Variants of an antibody Fv against alkyl hydroperoxide reductase protein F

The target sequence, from bacterial alkyl hydroperoxide reductase protein F: MLDTNMKTQLRAYLEKLTKPVELIATLDDSAKSAEIKELLTEIAELSEKVTFKEDNTLAVRKPSFLITNPGSHQGPRFCRFSAGS

The starting Fv and first reference, numbered sequentially along each chain: VH: EVQLVESGGGLVQPGGSLRLSCAASGFLFSIRSMNWVRQAPGKGLEWVGQIKSKSDGYTTHYAESVKGRFTISRDDSKNSLYLQMNSLKTEDTAVYYCARAALLTGAINYWGQGTTVTVSS VL: DIVMTQTPLSLSVTPGQPASISCKSSQSLVDSNGINLLNWVLQKPGQSPQRLIYEASNRLAGVPDRFSGSGSGTDFTLKISRVEAEDVGVYYCMQSKNLRTFGQGTKLEIK

Predicted starting complex, target first:
């Protein structure tokens, strides 16, 4: 389950966008990963500045996602989600 | 691809009952708040009600015009949304749309094609 | 319930000319985060409704920039800077602050 804190942080970040960004998710087969994928896909529908992709090869926590410049793997990573699986 | 397919519409007499179904695919149905919206012939859109996700307790809410007569339910194992309509009136004649709420904004972001209910003597 | 009132209910526009649709709510649509929970939806002839604008002023991806939303609190406006033939249909405002309520709709036609 996605909590209010995550949604608030994402809203704040998206309102400040001036350049294209990528949402790069690193996911496993858990229910939480499926929820994250659903949310990030939907966010990409809201703005032409935002794209979504998966890169499950990164050595990072799963689920997590990164907000970054296109082609980069640098930037803030979001990996704190409420346990509701 | 997101798909919402309504069924169960038809002709029914005033005072009768009808059950509508909506089959969902292409998204995680169980985490979505789901809505029914109707449109009377030649009229505008009218929200009918909603049912929230399992994590929100399957809570339901209804427009005043249908409260006590309509019941929304869901079966997450079948990716299905239902509308049980009882004590139907001629003013319930409409196209009934199944509609999905956005996760982030709460706004309705996908609509089905609708199923037609006609309440007439 | 929050009542949504649209004006005008019908609008006939020469192609290339602007159009403006007003939406007023009986209560403030601002949520606890300062966000206006007002949406604009278009229903083209023979089609299901589709989203145009969320949070009063944000165009969804793929919506032409001739569409703009503005307003805050209880007063909102949708503007089309230059109407094109593909813009015909019925435009609804919808609040999502307390359940859902639609305005009556504004039918846009080409003259």
């Amino acid at each position: 389950m996605l909590d209010t804190n995550m949604k608030t942080q994402l809203r704040a970040y998206l309102e400040k966008l001036t350049k294209p960004v990528e949402l790069i998710a690193t996911l496993d087969d858990s229910a939480k990963s499926a929820e994250i994928k659903e949310l990030l896909t939907e966010i990409a529908e809201l703005s032409e500045k935002v794209t979504f992709k998966e890169d499950n090869t990164l050595a990072v926590r799963k689920p997590s996602f990164l907000i970054t410049n296109p082609g980069s793997h640098q930037g803030p990573r979001f990996c704190r989600f409420s346990a509701g699986s | 691809e997101v798909q919402l397919v309504e069924s169960g519409g038809g002709l029914v007499q005033p005072g009768g009952s009808l059950r509508l179904s909506c089959a969902a695919s292409g998204f995680l149905f169980s985490i979505r708040s789901m809505n029914w919206v109707r449109q009377a012939p030649g009229k505008g859109l009218e929200w009918v009600g909603q049912i929230k996700s399992k994590s929100d307790g399957y809570t339901t809410h209804y427009a005043e015009s249908v409260k006590g007569r309509f019941t929304i339910s869901r079966d997450d194992s079948k990716n299905s949304l239902y509308l049980q309509m009882n004590s139907l009136k001629t003013e319930d004649t409409a196209v009934y749309y199944c509609a999905r709420a956005a996760l982030l904004t709460g706004a309705i972001n996908y609509w089905g094609q609708g199923t037609t209910v006609t309440v007439s003597s | 319930d929050i009542v949504m009132t649209q004006t005008p209910l019908s609008l006939s526009v020469t192609p290339g000319q602007p159009a403006s649709i007003s939406c007023k709510s009986s209560q403030s649509l601002v949520d606890s985060n300062g966000i206006n929970l007002l949406n604009w939806v278009l229903q083209k002839p023979g089609q299901s409704p589709q989203r145009l604008i969320y949070e009063a002023s944000n165009r969804l991806a793929g919506v032409p920039d001739r569409f703009s939303g503005s307003g805050s609190g209880t007063d909102f406006t949708l503007k089309i800077s230059r109407v094109e033939a593909e813009d015909v249909g019925v435009y609804y405002c919808m609040q999502s602050k307390n359940l859902r309520t639609f305005g009556q709709g504004t039918k846009l036609e080409i003259k």

Every structure and change in binding described here is a prediction, and none has been measured.

The first mutant, heavy L103→K/L104→D, is expected to hurt binding badly. In CDR-H3 of the reference, L103 rests against target E38 and L39, while L104 lies against target K7, R11 and I43. With both replaced by charged residues, the Fv cannot be placed reliably. Lost hydrophobic contact is a plausible cause, though the changes cannot be judged separately. The leucines stay.

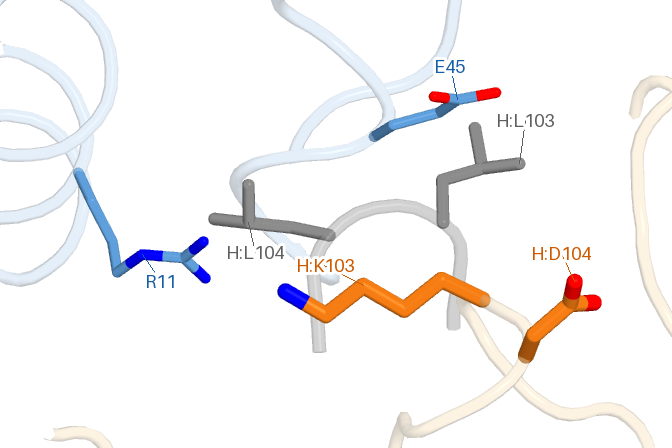
Heavy L103→K/L104→D is shown with target R11 and E45, with old side chains in gray, new ones in orange and target residues in blue. Only one of the repeated predictions is pictured each time, with dashes for its possible hydrogen bonds; the text goes by what most predictions agree on, which may be fewer bonds.

Light Y54→V is expected to make little difference. The framework tyrosine leans on target L46, which the shorter valine hardly reaches. The ring therefore seems dispensable in this setting, but removing it brings no gain, and the reference keeps it.

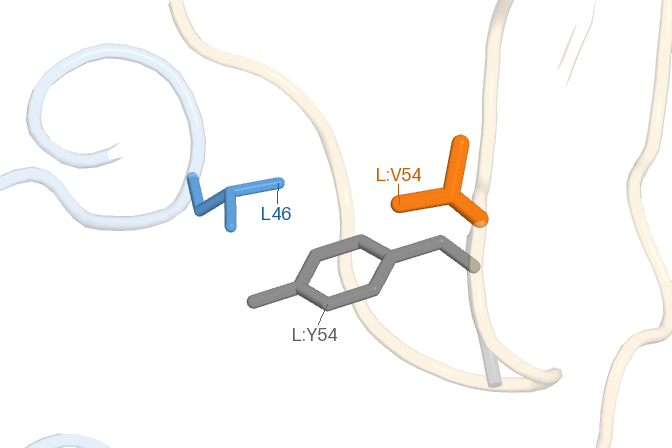
Light Y54→V is shown beside target L46.

With heavy A102→H, the prediction is that binding is severely hurt. This CDR-H3 alanine only grazes target E42, yet the histidine mutant has no dependable bound structure. There may be too little room for a ring here: a residue can make little contact and still need to be small. Alanine is retained.

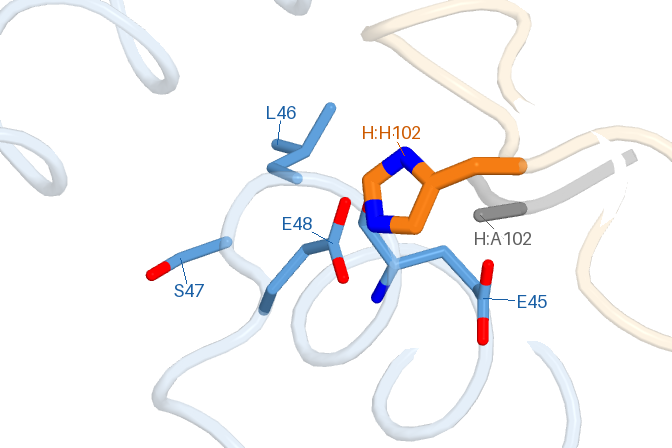
Heavy A102→H appears with target E45, L46, S47 and E48.

Heavy L28→A/light L60→Y is expected to help. In CDR-H1, alanine gives up the leucine's contact with target A34 and E35, but still touches target E38 and keeps the backbone hydrogen bond to it. In CDR-L2, tyrosine takes over the contact with target L46, perhaps covering that hydrophobic side chain better. Neither change is tested alone, and both enter the new reference.

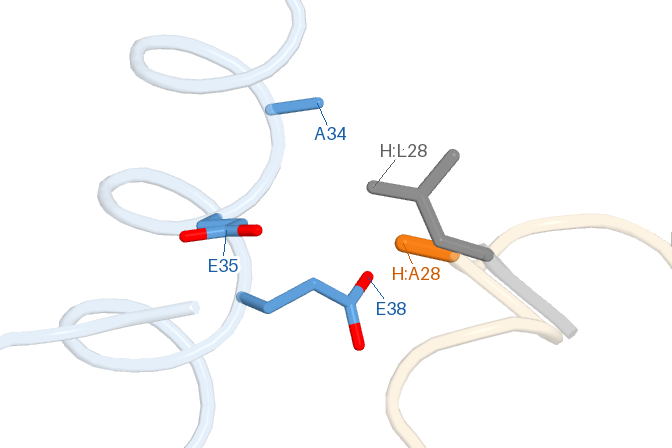
Heavy L28→A is shown with target A34, E35 and E38.

Heavy Y110→R leaves predicted binding about where it was. The tyrosine lies against target E45 and hydrogen-bonds to it, whereas arginine forms a salt bridge with the same glutamate. This looks like an even trade, perhaps because charges must shed water in order to pair. The change is not kept.

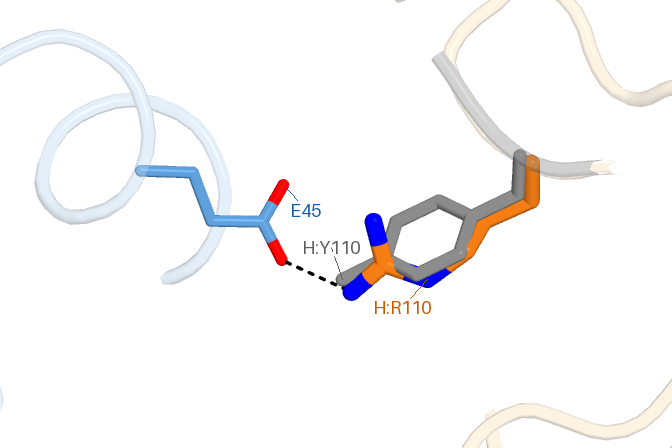
Heavy Y110→R is drawn next to target E45.

The pair heavy L103→Y/N109→K is expected to hurt a great deal. In the reference, heavy L103 fits against target E38 and E42, and heavy N109 just brushes target E42 and E45. A lysine near these acids might look attractive, but the mutant yields no trustworthy pose, so its contacts cannot show which change is responsible. Both are dropped.

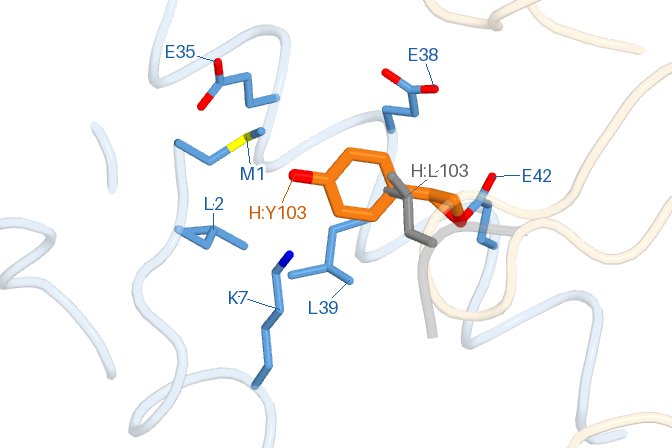
Heavy L103→Y is shown among target residues including K7, E38, L39 and E42.

Next comes heavy L103→M/light E55→Q/light Y60→H, which is expected to hurt. Methionine preserves the leucine's contacts and also reaches target L39. On the light chain, glutamine loses the salt bridge to target R11, and histidine scarcely meets target L46. The visible losses lie mainly on the light side, although no change is isolated. The reference stands.

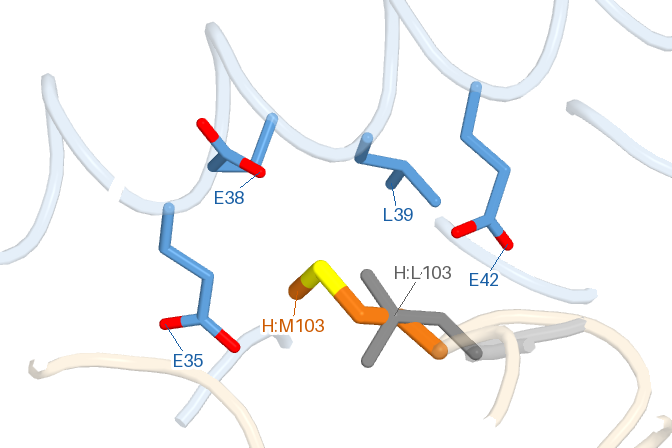
Heavy L103→M appears with target E35, E38, L39 and E42.

Combining heavy R32→S/light Y54→P/light E55→R is predicted to hurt binding. Serine abandons the salt bridges to target E38 and E42. Proline still touches target L46 but lacks the tyrosine's hydrogen bond to its backbone, and light Y60 loses contact with that leucine. Light R55 pairs with target E15 where the glutamate paired with target R11. New salt bridges, here and elsewhere, apparently do not repay the losses, and the mutant is set aside.

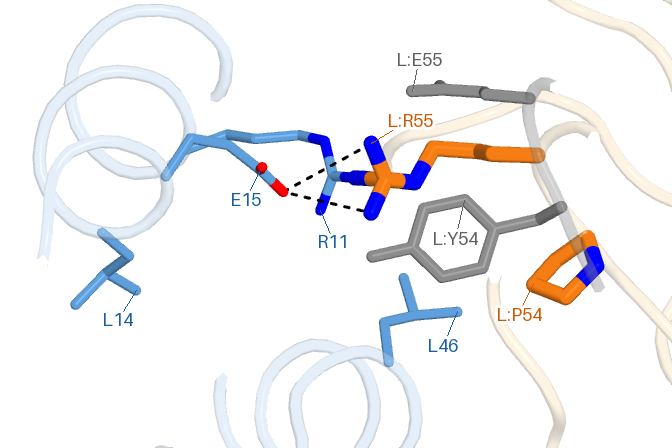
Light Y54→P/E55→R is shown with target R11, L14, E15 and L46.

For heavy R32→H/S55→K/A102→T, the expected effect is roughly neutral. Histidine replaces the arginine's salt bridges with a hydrogen bond to target E38, lysine touches target M1 as serine did, and threonine settles against target E42. Effects could be cancelling, but the result suggests that heavy 32 need not be charged and that heavy 102 tolerates modest growth. Nothing is carried forward.

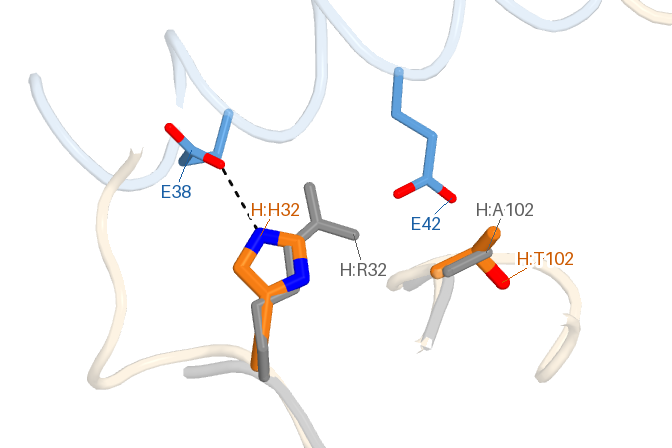
Heavy R32→H/A102→T is drawn with target E38 and E42.

On its own, light N33→M is expected to hurt. The CDR-L1 asparagine has no lasting contact with the target, and methionine only skims target T4 and T8. The contacts do not explain this outcome. Asparagine stays.

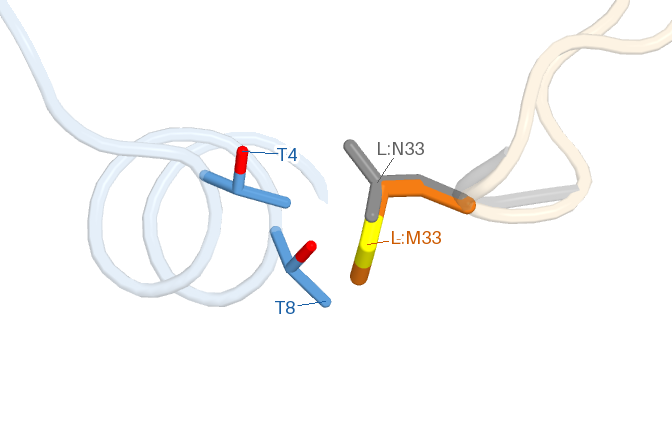
Light N33→M is shown with target T4 and T8.

Light Y54→W/E55→Y is expected neither to help nor to hurt. Tryptophan keeps the contact and hydrogen bond with target L46 and extends to target L14. The new tyrosine lies along target R11, giving up a salt bridge but also removing a negative charge near target E15. Gains and losses seem to balance, and the reference is unchanged.

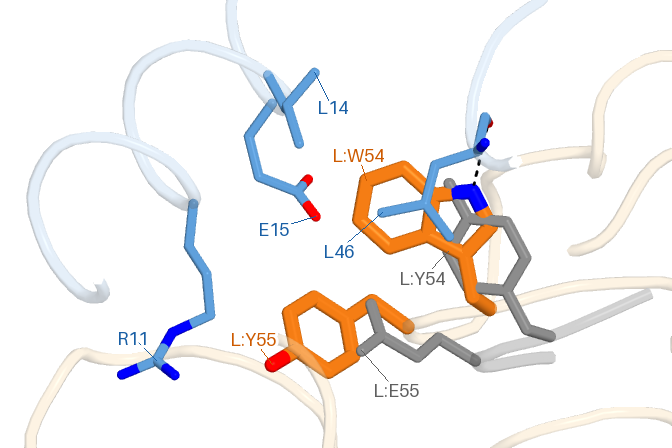
Light Y54→W/E55→Y appears with target R11, L14, E15 and L46.

The mutant heavy R32→G/heavy A102→Y/light I35→E is expected to hurt severely. Glycine removes the side chain that paired with target E38 and E42, and glutamate puts a negative charge where isoleucine lightly touched target R11 and E15. No credible complex emerges. Given the earlier histidine result, a ring at heavy 102 may be enough to explain this, though the other changes could contribute. All are discarded.

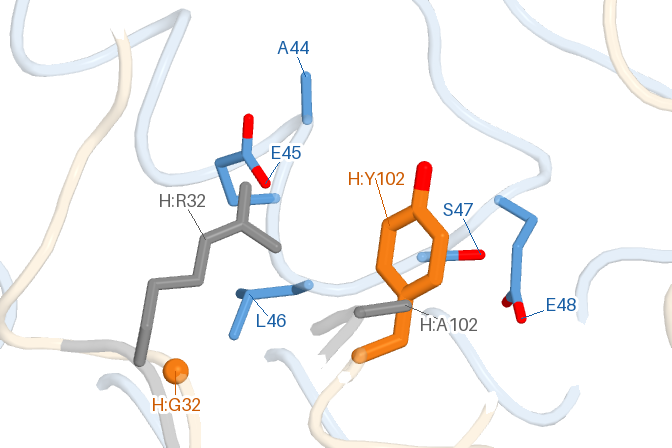
Heavy R32→G/A102→Y is shown with target A44 through E48.

Together, heavy T105→I/light R59→Q/light Y60→W are expected to help. Isoleucine presses on target L46, which threonine only approached, and tryptophan spans target E45 as well as L46. Light 59 remains at the margin of the interface. Heavy L104 now also meets target L46, and heavy L103 adds target L2 and L39. Fuller burial of target L46 is a reasonable explanation, with the credit belonging to the set. This mutant becomes the reference.

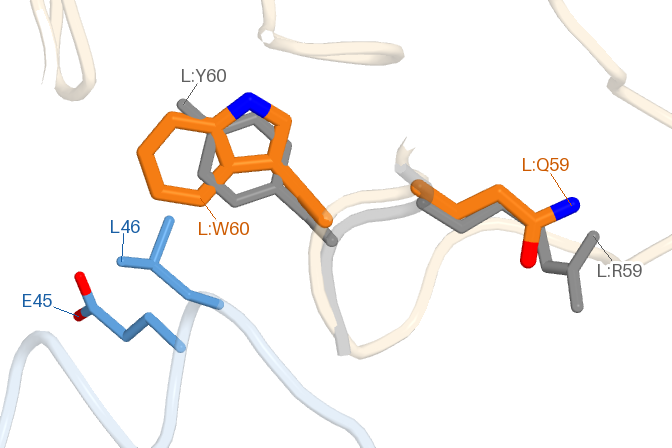
Light R59→Q/Y60→W is drawn beside target E45 and L46.

Heavy I31→F/heavy L103→S/light Y54→W is expected to hurt. Phenylalanine keeps contact with target E35 but trades target E38 for A34. Serine adds a hydrogen bond to target E42 while surrendering the leucine's packing against target L2, E38 and L39. Tryptophan again reaches target L14, as it did in a neutral mutant. Suspicion thus falls on the heavy changes, particularly the lost nonpolar surface at 103. None of the three is kept.

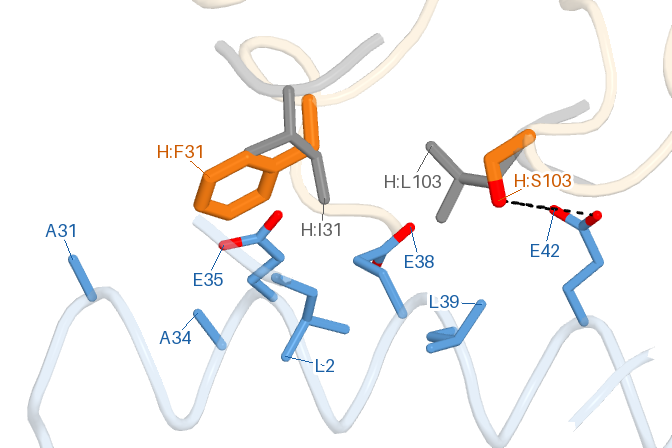
Heavy I31→F/L103→S is shown with target residues including L2, A34, E35, E38, L39 and E42.

The single change heavy R32→Y is expected to help. Arginine forms salt bridges with target E38 and E42, while tyrosine hydrogen-bonds to target E38 and lies against it. A glutamate has a nonpolar stem as well as a charged tip, and tyrosine can engage both, which may be worth more here than charge pairing. The tyrosine joins the reference.

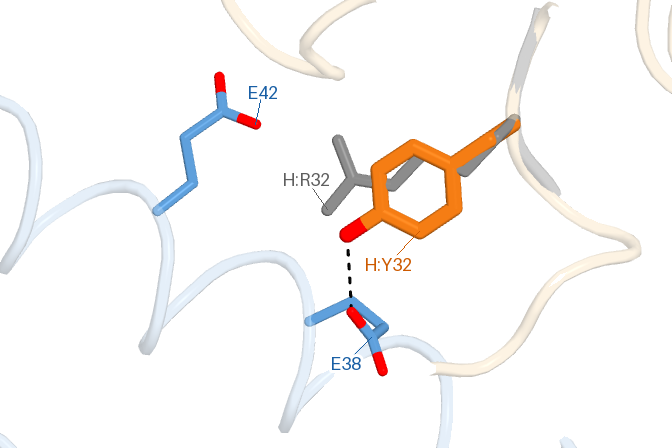
Heavy R32→Y appears with target E38 and E42.

With heavy S55→N/I105→H, binding is expected to be hurt badly. Asparagine largely loses the serine's contact with target M1. Histidine still touches target L46, but neighboring heavy L104 comes away from target R11 and L46. A more polar ring may unsettle this hydrophobic stretch of CDR-H3, though its effect cannot be separated from the asparagine's. The reference holds.

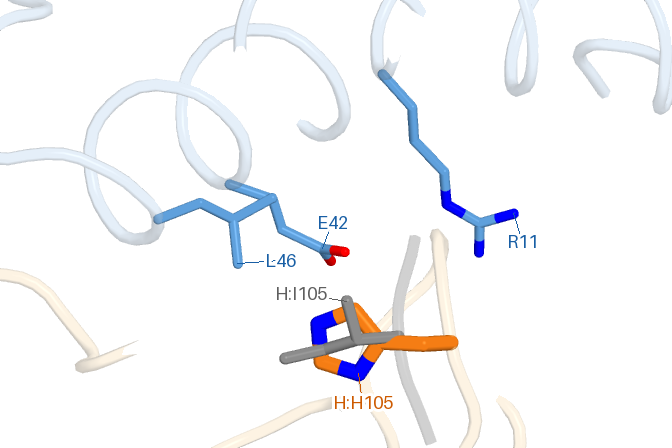
Heavy I105→H is shown with target R11, E42 and L46.

Heavy L103→V/Y110→R is predicted to hurt. Valine retains the backbone hydrogen bond to target E42, but touches target K7 in place of E38 and L39. Arginine again pairs with target E45. Since that change was neutral alone in an earlier reference, the shorter, beta-branched valine is the likelier cause. Neither is adopted.

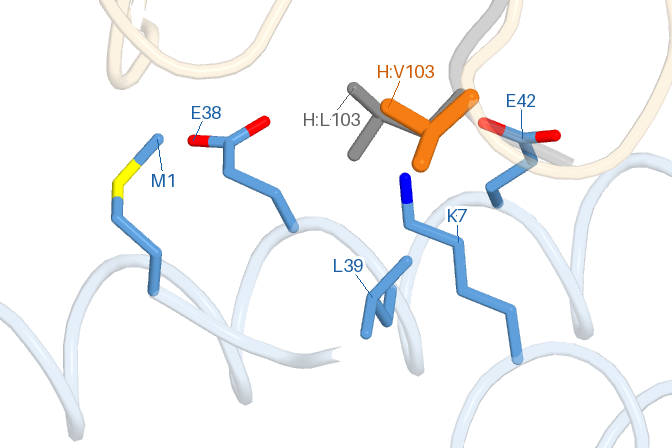
Heavy L103→V is drawn with target M1, K7, E38, L39 and E42.

The best design overall carries heavy L28→A/R32→Y/T105→I and light R59→Q/L60→W. It is expected to bind far better than the starting Fv, and its interface is modelled with moderate confidence.

Its sequence: VH: EVQLVESGGGLVQPGGSLRLSCAASGFAFSIYSMNWVRQAPGKGLEWVGQIKSKSDGYTTHYAESVKGRFTISRDDSKNSLYLQMNSLKTEDTAVYYCARAALLIGAINYWGQGTTVTVSS VL: DIVMTQTPLSLSVTPGQPASISCKSSQSLVDSNGINLLNWVLQKPGQSPQRLIYEASNQWAGVPDRFSGSGSGTDFTLKISRVEAEDVGVYYCMQSKNLRTFGQGTKLEIK

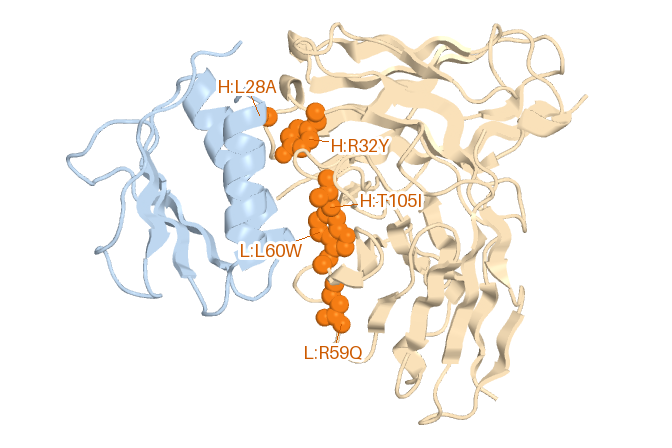
The final complex is shown with the target in pale blue, the Fv in pale orange and side chains that differ from the start as orange spheres.

Although this site is rich in glutamates, the predictions favor hydrophobic and aromatic coverage over added positive charge. CDR-H3 carries much of the interface and appears to want aliphatic side chains: leucine at heavy 103 against target E38 and L39, leucine at heavy 104 reaching from target K7 and R11 across to I43 and L46, and isoleucine at heavy 105 on target L46. A large aromatic at light 60 covers target E45 and L46. These preferences come from combined changes, so they are less certain than the preference for tyrosine over arginine at heavy 32, facing target E38.

Polar contacts surround this core. Light R51 and heavy Y110 engage target E45, light E55 pairs with target R11, and the backbones of heavy A28, light A61 and light G62 hydrogen-bond to target E38, E45 and E48 respectively. Heavy 110, light 54 and light 55 accept some alternatives without a predicted gain. The predictions argue against rings at heavy 102, methionine at light 33, and combinations that replace heavy L103 or put charged or polar side chains at heavy 104 and 105.